Side-chain replacements in a minibinder against a Christiangramia ferredoxin subunit

The target was the nitrite reductase/ring-hydroxylating ferredoxin subunit from Christiangramia.

Target sequence: MNYGISLNKCKKFNLLEQLYYFRLNTIYMKKLLSLLTVYVLLTACSGSDDSFNNNPNLADLNFRFQVNLSLPEYNNLQFPGNAYATYNYGVKGVVIYNINNDQYVAFELSDPNHPPRSCSAMTLNGVIATCNCDDNSYNVITGQLSEGEGEYGMKPYRVEKSGNMLQVFN

Starting binder sequence: MEEALQALIKLDRKVEKQLAELEEKVKGDDSEEAKAAIKDGKELIDQIESNMWPLIKVMNAQNQ

The two are predicted to dock like this:
Amino acid sequence: MNYGISLNKCKKFNLLEQLYYFRLNTIYMKKLLSLLTVYVLLTACSGSDDSFNNNPNLADLNFRFQVNLSLPEYNNLQFPGNAYATYNYGVKGVVIYNINNDQYVAFELSDPNHPPRSCSAMTLNGVIATCNCDDNSYNVITGQLSEGEGEYGMKPYRVEKSGNMLQVFN
Amino acid sequence: MEEALQALIKLDRKVEKQLAELEEKVKGDDSEEAKAAIKDGKELIDQIESNMWPLIKVMNAQNQ
């Protein structure tokens, strides 16, 4: 009968240790980021608000990753009309949509009409990606705004299929 | 500049995952230690993302 009480005390001490180290790491990282901010501001004086990039909120990042369609995680990508979201690549994530098993489209999940923030990592429901900052919604088939307001559609990425492997890249 | 932005994006992703895991571990725990840790994590994420924005602007200007 006392096992549950003793286990709770052990879990509480372990949790307090995890909280302590988490807070120390965040303090250390905040200090490093403050130094980085000063460095970037000192070196970034050639920047311009008149960039010819079509979307000022997103950058062209070099990345490439593979999706193995044989894996259970990606099972729904084997069927036309389905989309899959991953939050491990791109600025805030990548959605992939299966058009017809030969052609796929992919888009950035960072809301193109916001600077990247936690709320601007869009949530996929079916084929609609929704921004949690302002409830903008986008159709992931076309990348076009379907509800809300904004100048930009979703940033597209390239997809190439070879066998059961997709290569997704910018 | 791209390497710095890529590093910040990776750090942002890592800290968000760590914070989400911590939030799950402390679910229902109203202790001040848990609240402070969550607040610290959210502030760190905000700072990372605030550092990403000027780098994005510089990179977009350089691609002209």

None of these binders was made or assayed, and all structures and effects on binding are computed predictions.

1. The first mutant carried K25→E in binder helix 1, where the lysine had hydrogen bonded to target Q18. It ranked about level with the starting design, which remained the reference. The glutamate kept that bond and lay against target L15, suggesting that either charge could supply a polar partner here.

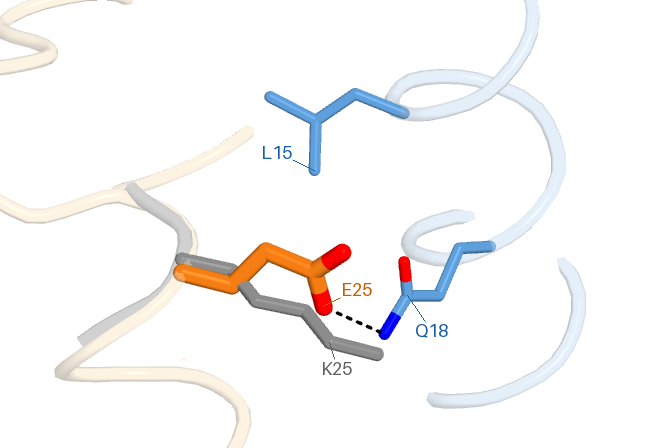
K25→E beside target L15 and Q18, with the old side chain in gray, the new one in orange and target residues in blue. Throughout, dashed lines are the polar contacts of just the one model drawn; only those that persist from model to model count as bonds in the text.

2. N60→E replaced a helix 2 asparagine that hydrogen bonded to target N53 and the backbone of target P56 and L58. The modelled interaction got weaker. No reliable pose emerged, so the new contacts are unknown, but glutamate cannot donate hydrogen bonds as an amide does and may have suited this loop poorly.

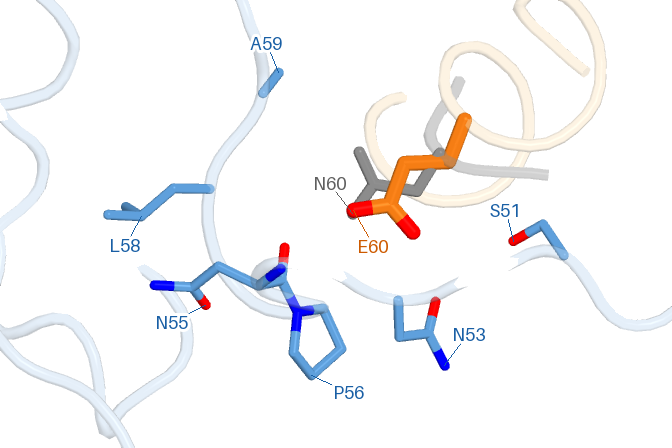
N60→E with target N53, N55, P56 and L58.

3. E43→L + K57→T altered helix 2, where E43 formed a salt bridge with target K30 and K57 grazed target D49. The ranking was essentially unchanged. The leucine only brushed target K30 and the threonine found no lasting partner. The bridge seemed dispensable, perhaps because binder D40 also paired with that lysine.

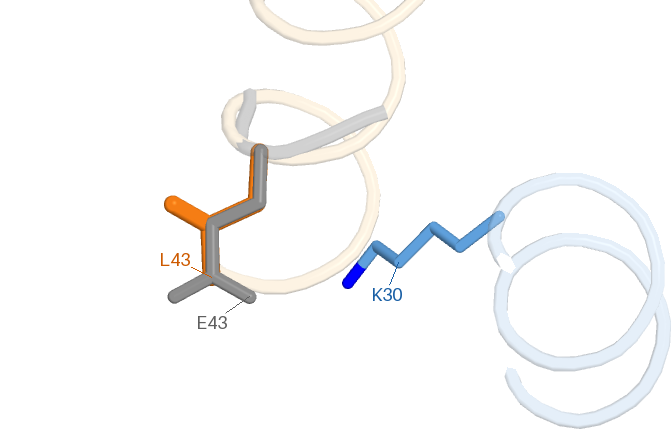
E43→L next to target K30.

4. L44→F enlarged a helix 2 side chain resting on target T26, M29 and K30. The modelled interface neither improved nor deteriorated. Phenylalanine met the same residues, while binder L8 lost contact with target L36. This face of the target helix apparently accepted a larger nonpolar group without rewarding it.

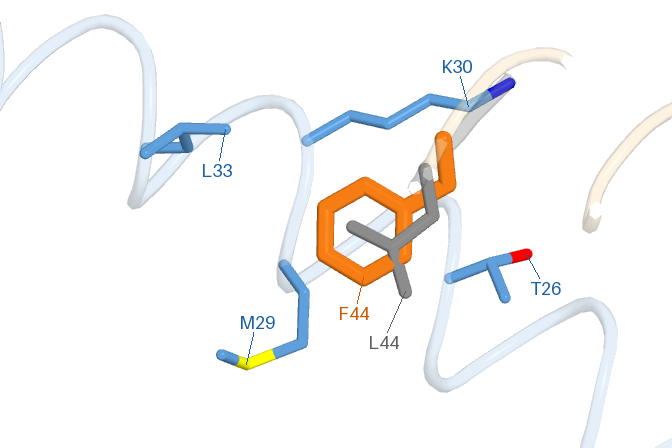
L44→F among target T26, M29, K30 and L33.

5. Q6→Y replaced a helix 1 glutamine that lay against target L61 and hydrogen bonded to the backbone of target N62. The mutant was a poorer predicted binder. Tyrosine kept those contacts, but binder I9 parted from target V91, and binder E2 and N60 lost bonds to the backbone of target N62 and P56, respectively. Accommodating the ring may have shifted the binder.

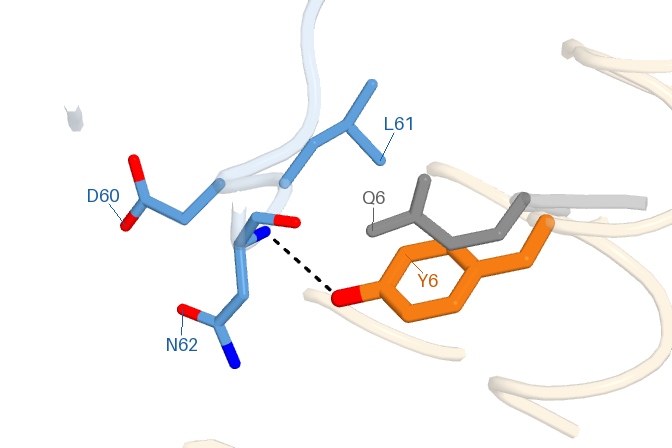
Q6→Y alongside target D60, L61 and N62.

6. R13→K exchanged the helix 1 arginine that hydrogen bonded to the backbone of target Y87, N88 and G90. This mutant ranked lower. Lysine still touched target N88, but its backbone partners were now target Y87 and V91. Since the charge was conserved, the loop probably favored arginine's broad guanidinium group, which donates hydrogen bonds across a wider span.

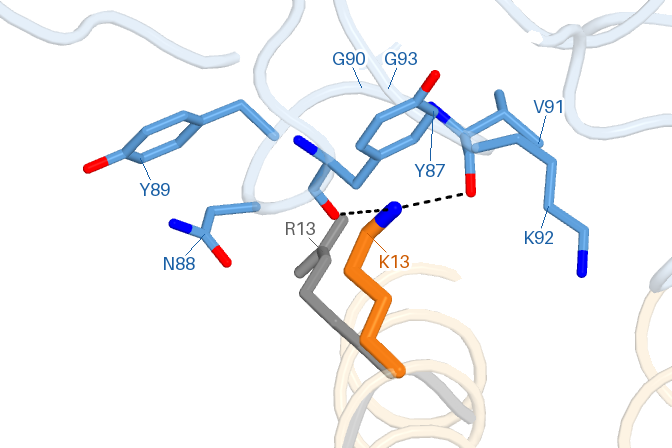
R13→K at the target segment from Y87 to G93.

7. V15→Y changed a helix 1 valine that scarcely reached target M29. The modelled interaction stayed about as strong, and valine was retained. Tyrosine lay against target M29 and hydrogen bonded to target N25; the contacts do not explain why these additions brought no gain.

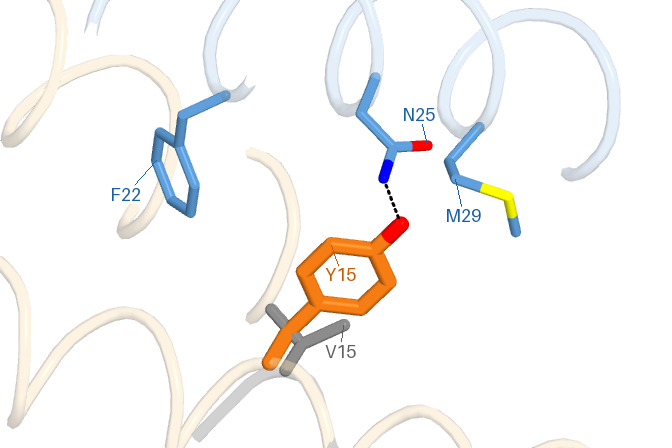
V15→Y near target F22, N25 and M29.

8. E16→R reversed the charge of a helix 1 residue that formed a salt bridge with target K92 and a hydrogen bond with target S118. The modelled interface deteriorated. Arginine preserved the hydrogen bond but brought positive charge close to target K92. Repulsion in place of attraction was the likely cause, although contacts around target P56 and N57 also shifted.

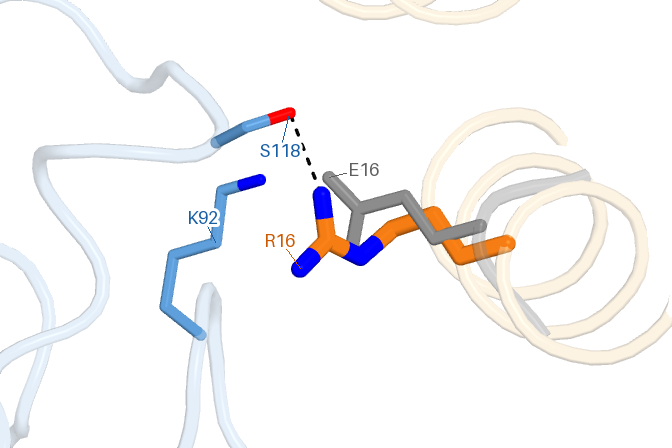
E16→R with target K92 and S118.

9. N60→R put a long, basic side chain where asparagine had bonded to target N53 and the backbone of target P56 and L58. The result was a poorer predicted binder. Arginine bonded to the backbone of target N55 and L58 and leaned on target P56. As glutamate had also ranked lower, the site seemed to prefer a short, neutral amide to a longer side chain of either charge.

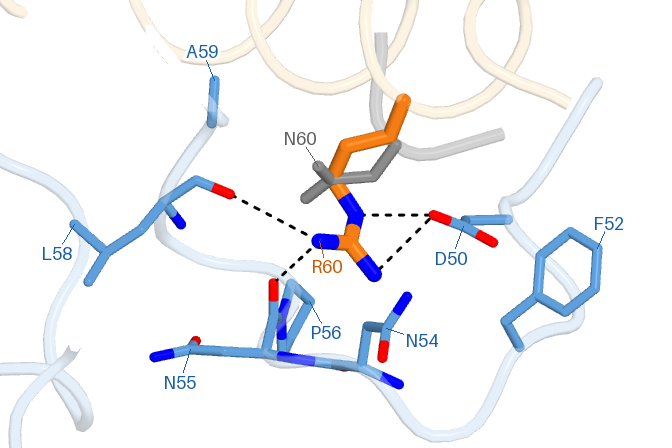
N60→R beside target N54, N55, P56 and L58.

10. S50→D introduced an acid in helix 2, where serine had no consistent contact with the target. The modelled interaction got stronger, and this mutant became the reference. The aspartate formed a salt bridge with target R117, which also gained a bridge to binder E49 and a hydrogen bond to the backbone of binder D46. The added charge probably helped settle this arginine against the helix.

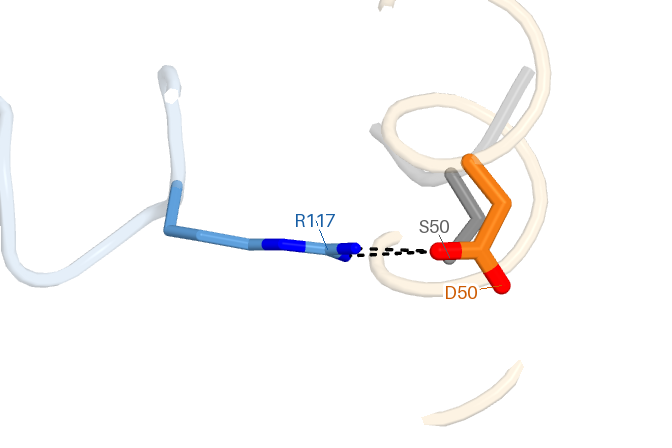
S50→D opposite target R117.

11. Q6→Y + D12→K changed the helix 1 glutamine touching target L61 and N62 and the aspartate paired with target K92. The mutant ranked far lower than the reference, and its placement was too uncertain to assign contacts. Repulsion from target K92 was plausible, but Q6→Y had already been unfavorable alone, so the loss could not be laid on D12→K only.

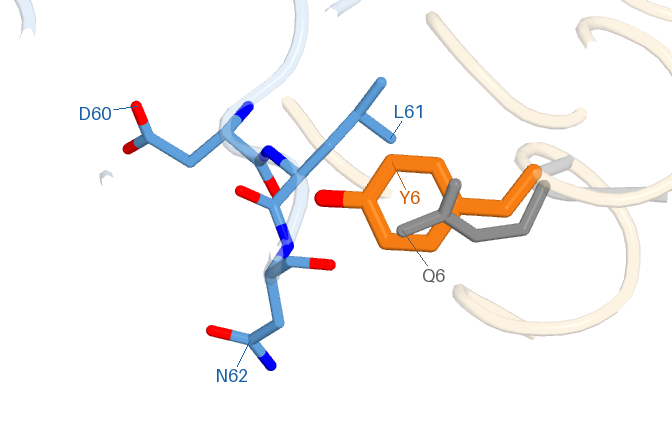
Q6→Y near target D60, L61 and N62, with the mutant superimposed on the earlier design's pose.

12. N60→R was applied to the reference carrying D50, in which the asparagine bonded to the backbone of target N55, P56 and L58. The modelled interaction again got weaker. Of those bonds, arginine kept only that to target N55, while binder D46 lost its backbone bond to target R117 and binder W53 left target P116. The longer side chain may have disturbed the seating of helix 2.

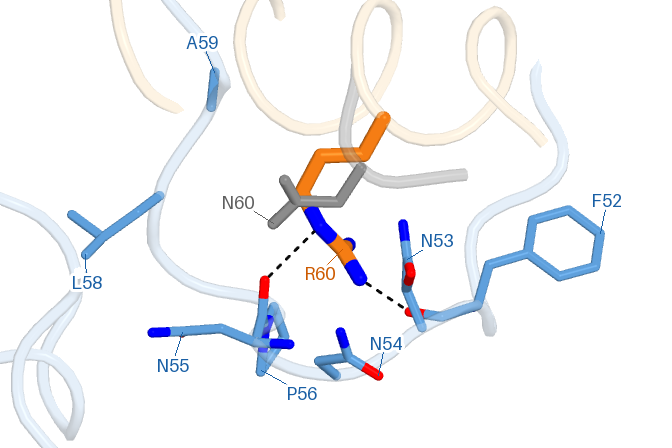
N60→R with the target loop from F52 to A59.

13. V15→Y was likewise made alongside D50, with the valine still only skimming target M29. The ranking hardly moved, and the replacement was not kept. Tyrosine rested on target M29, this time without bonding to target N25, which suggested that the extra packing was worth little by itself.

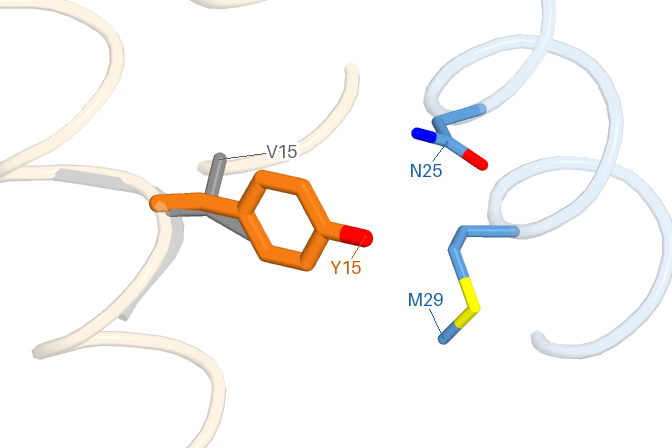
V15→Y beside target N25 and M29.

14. D12→K + D50→N replaced the binder aspartates paired with target K92 and R117, respectively. This was a far poorer predicted binder, for which no dependable pose was obtained. Removing acidic partners from these basic residues was the likely cause. D12→K was common to this mutant and mutant 11, which cast suspicion on it, but it was never examined alone.

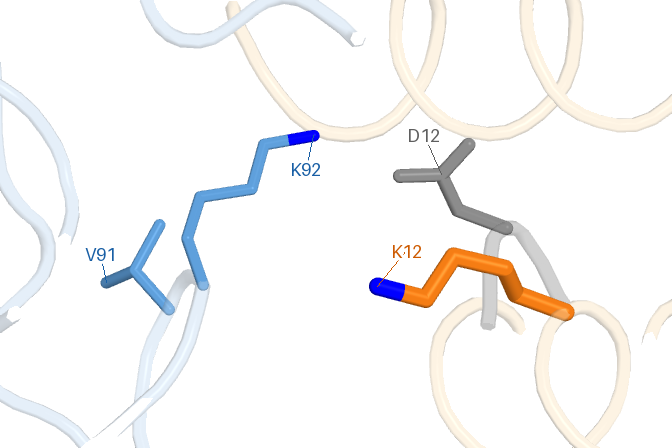
D12→K near target V91 and K92.

15. V15→Y + W53→H replaced the valine at the edge of target M29 and a helix 2 tryptophan lying against target P56, N57, P115 and P116. The modelled interface improved, and both replacements entered the reference. Tyrosine contacted target N25 and M29. Histidine stayed against target P115 and P116 while hydrogen bonding to target N57 and the backbone of target P56. Because V15→Y alone had been neutral in mutant 13, the gain probably depended on the smaller, more polar ring at position 53, though a joint effect remained possible.

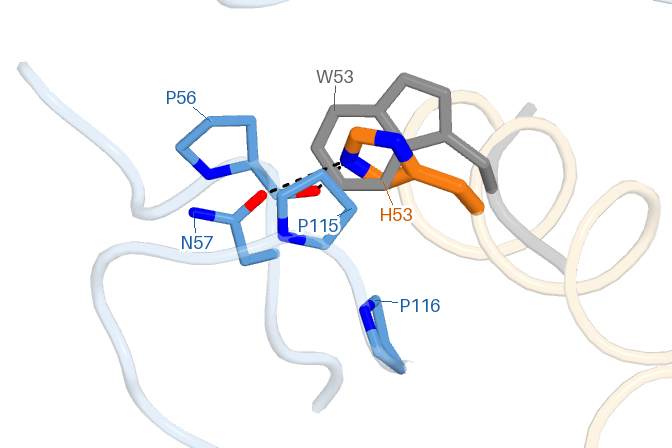
W53→H among target P56, N57, P115 and P116.

16. H53→E + N60→R changed the histidine contacting target P56, N57, P115 and P116 and the asparagine bonded to the backbone of target N55 and L58. The pair ranked lower. Glutamate lost the histidine's hydrogen bonds and paired with target R117, whose salt bridges to binder D46 and E49 disappeared. Arginine bonded to the backbone of target N53 and N55. The new acid may merely have competed with its neighbors, but N60→R, already unfavorable alone, could also have accounted for the decline.

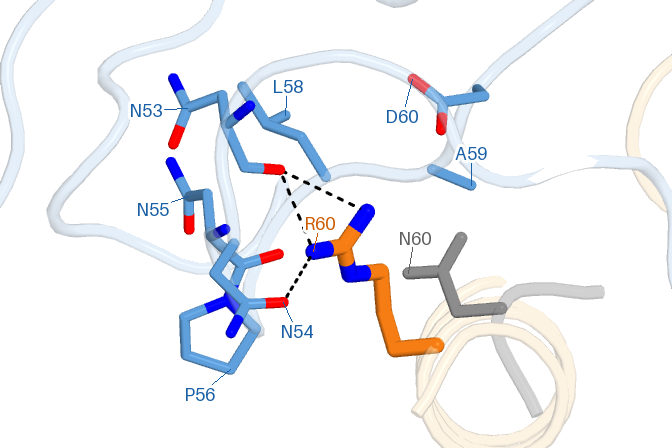
N60→R against target N53, N55, P56 and L58.

17. N51→Q lengthened a helix 2 amide that hydrogen bonded to the side chain and backbone of target T37. The mutant was a comparable predicted binder, and asparagine stayed. Glutamine still bonded to target T37 but switched its backbone partner to target L33, while binder V58 lost touch with target A44. Either amide appeared able to find partners along this helix.

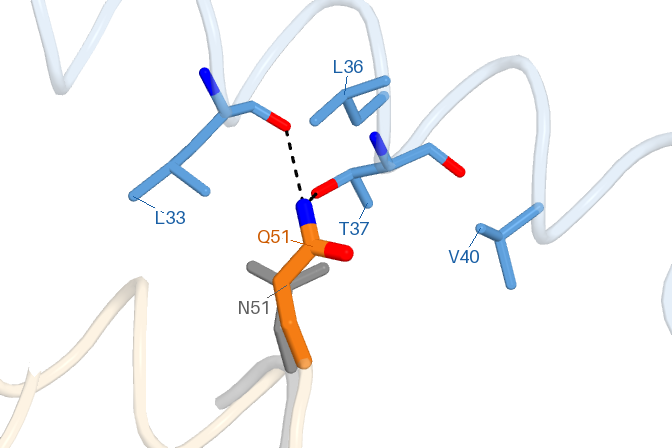
N51→Q facing target L33, L36, T37 and V40.

18. Q18→K added a charge in helix 1, where the binder's glutamine made only glancing contact with target F22. The modelled interaction was much the same, and the reference stood. Lysine was equally marginal to target F22, so the position probably contributed little with either residue.

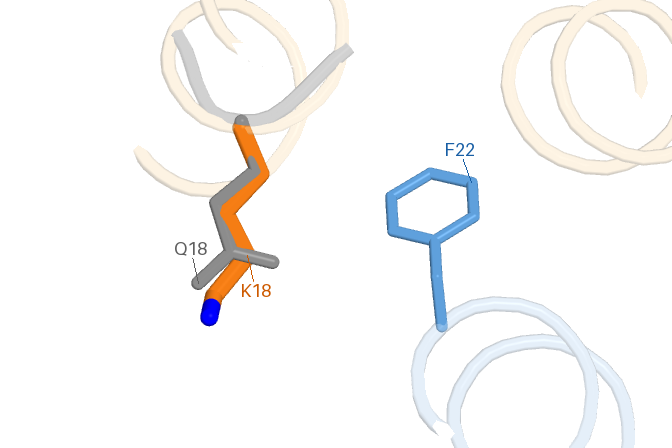
Binder Q18→K near target F22.

19. P54→G removed a proline within helix 2 that only just reached target V40. The mutant ranked higher and became the reference. Glycine also hardly touched target V40, but binder N51 gained packing against target L36 and binder R13 recovered a bond to the backbone of target N88. Binder I56 and M59 lost contact with target P116 and A59, respectively. These mixed changes gave no clear explanation, although removing proline's rigid ring may have let the helix adjust to the target.

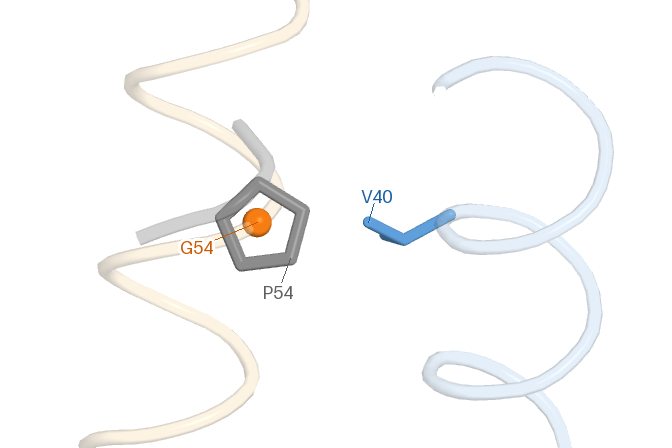
P54→G beside target V40.

The best design overall was mutant 19, which carried V15→Y + S50→D + W53→H + P54→G. It ranked far higher than the starting design, and its interface was predicted with confidence.

Final binder sequence: MEEALQALIKLDRKYEKQLAELEEKVKGDDSEEAKAAIKDGKELIDQIEDNMHGLIKVMNAQNQ

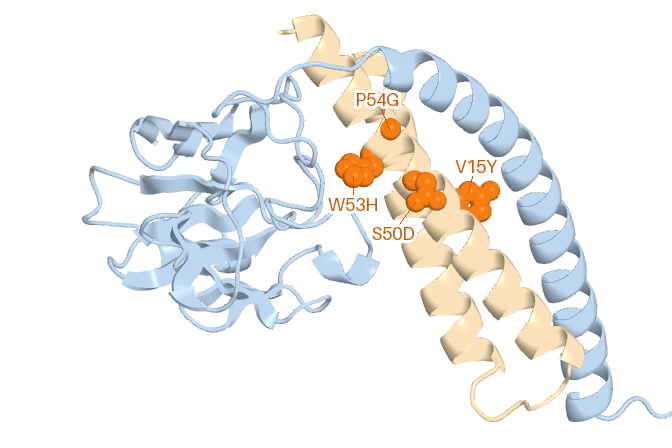
The whole final complex, with the target in pale blue, the binder in pale orange and side chains that differ from the start as orange spheres.

Taken together, the predictions favored acidic side chains opposite the target's basic loop residues, with binder D12 and E49 at target K92, and binder E49 and D50 at target R117. At binder position 16, which bonded to target S118, they preferred glutamate to arginine. Against the target's loop backbones they favored particular hydrogen bond donors: arginine at binder position 13, asparagine at 60 and histidine at 53, the last seen only together with binder Y15. Glycine was preferred to proline at binder position 54.

Nonpolar binder residues supplied much of the remaining modelled interface, with L5 and I9 on target L61, and L8, L11, L22, L44, I48 and L55 along the target's helical surface. Of these only L44 was varied, so their importance was inferred from contacts alone. Binder positions 15, 18, 25, 43, 44, 51 and 57 tolerated the replacements tried. The predictions argued against positive charge near target K92, lysine at binder position 13, a bulky tyrosine at 6, and long, charged side chains at 60.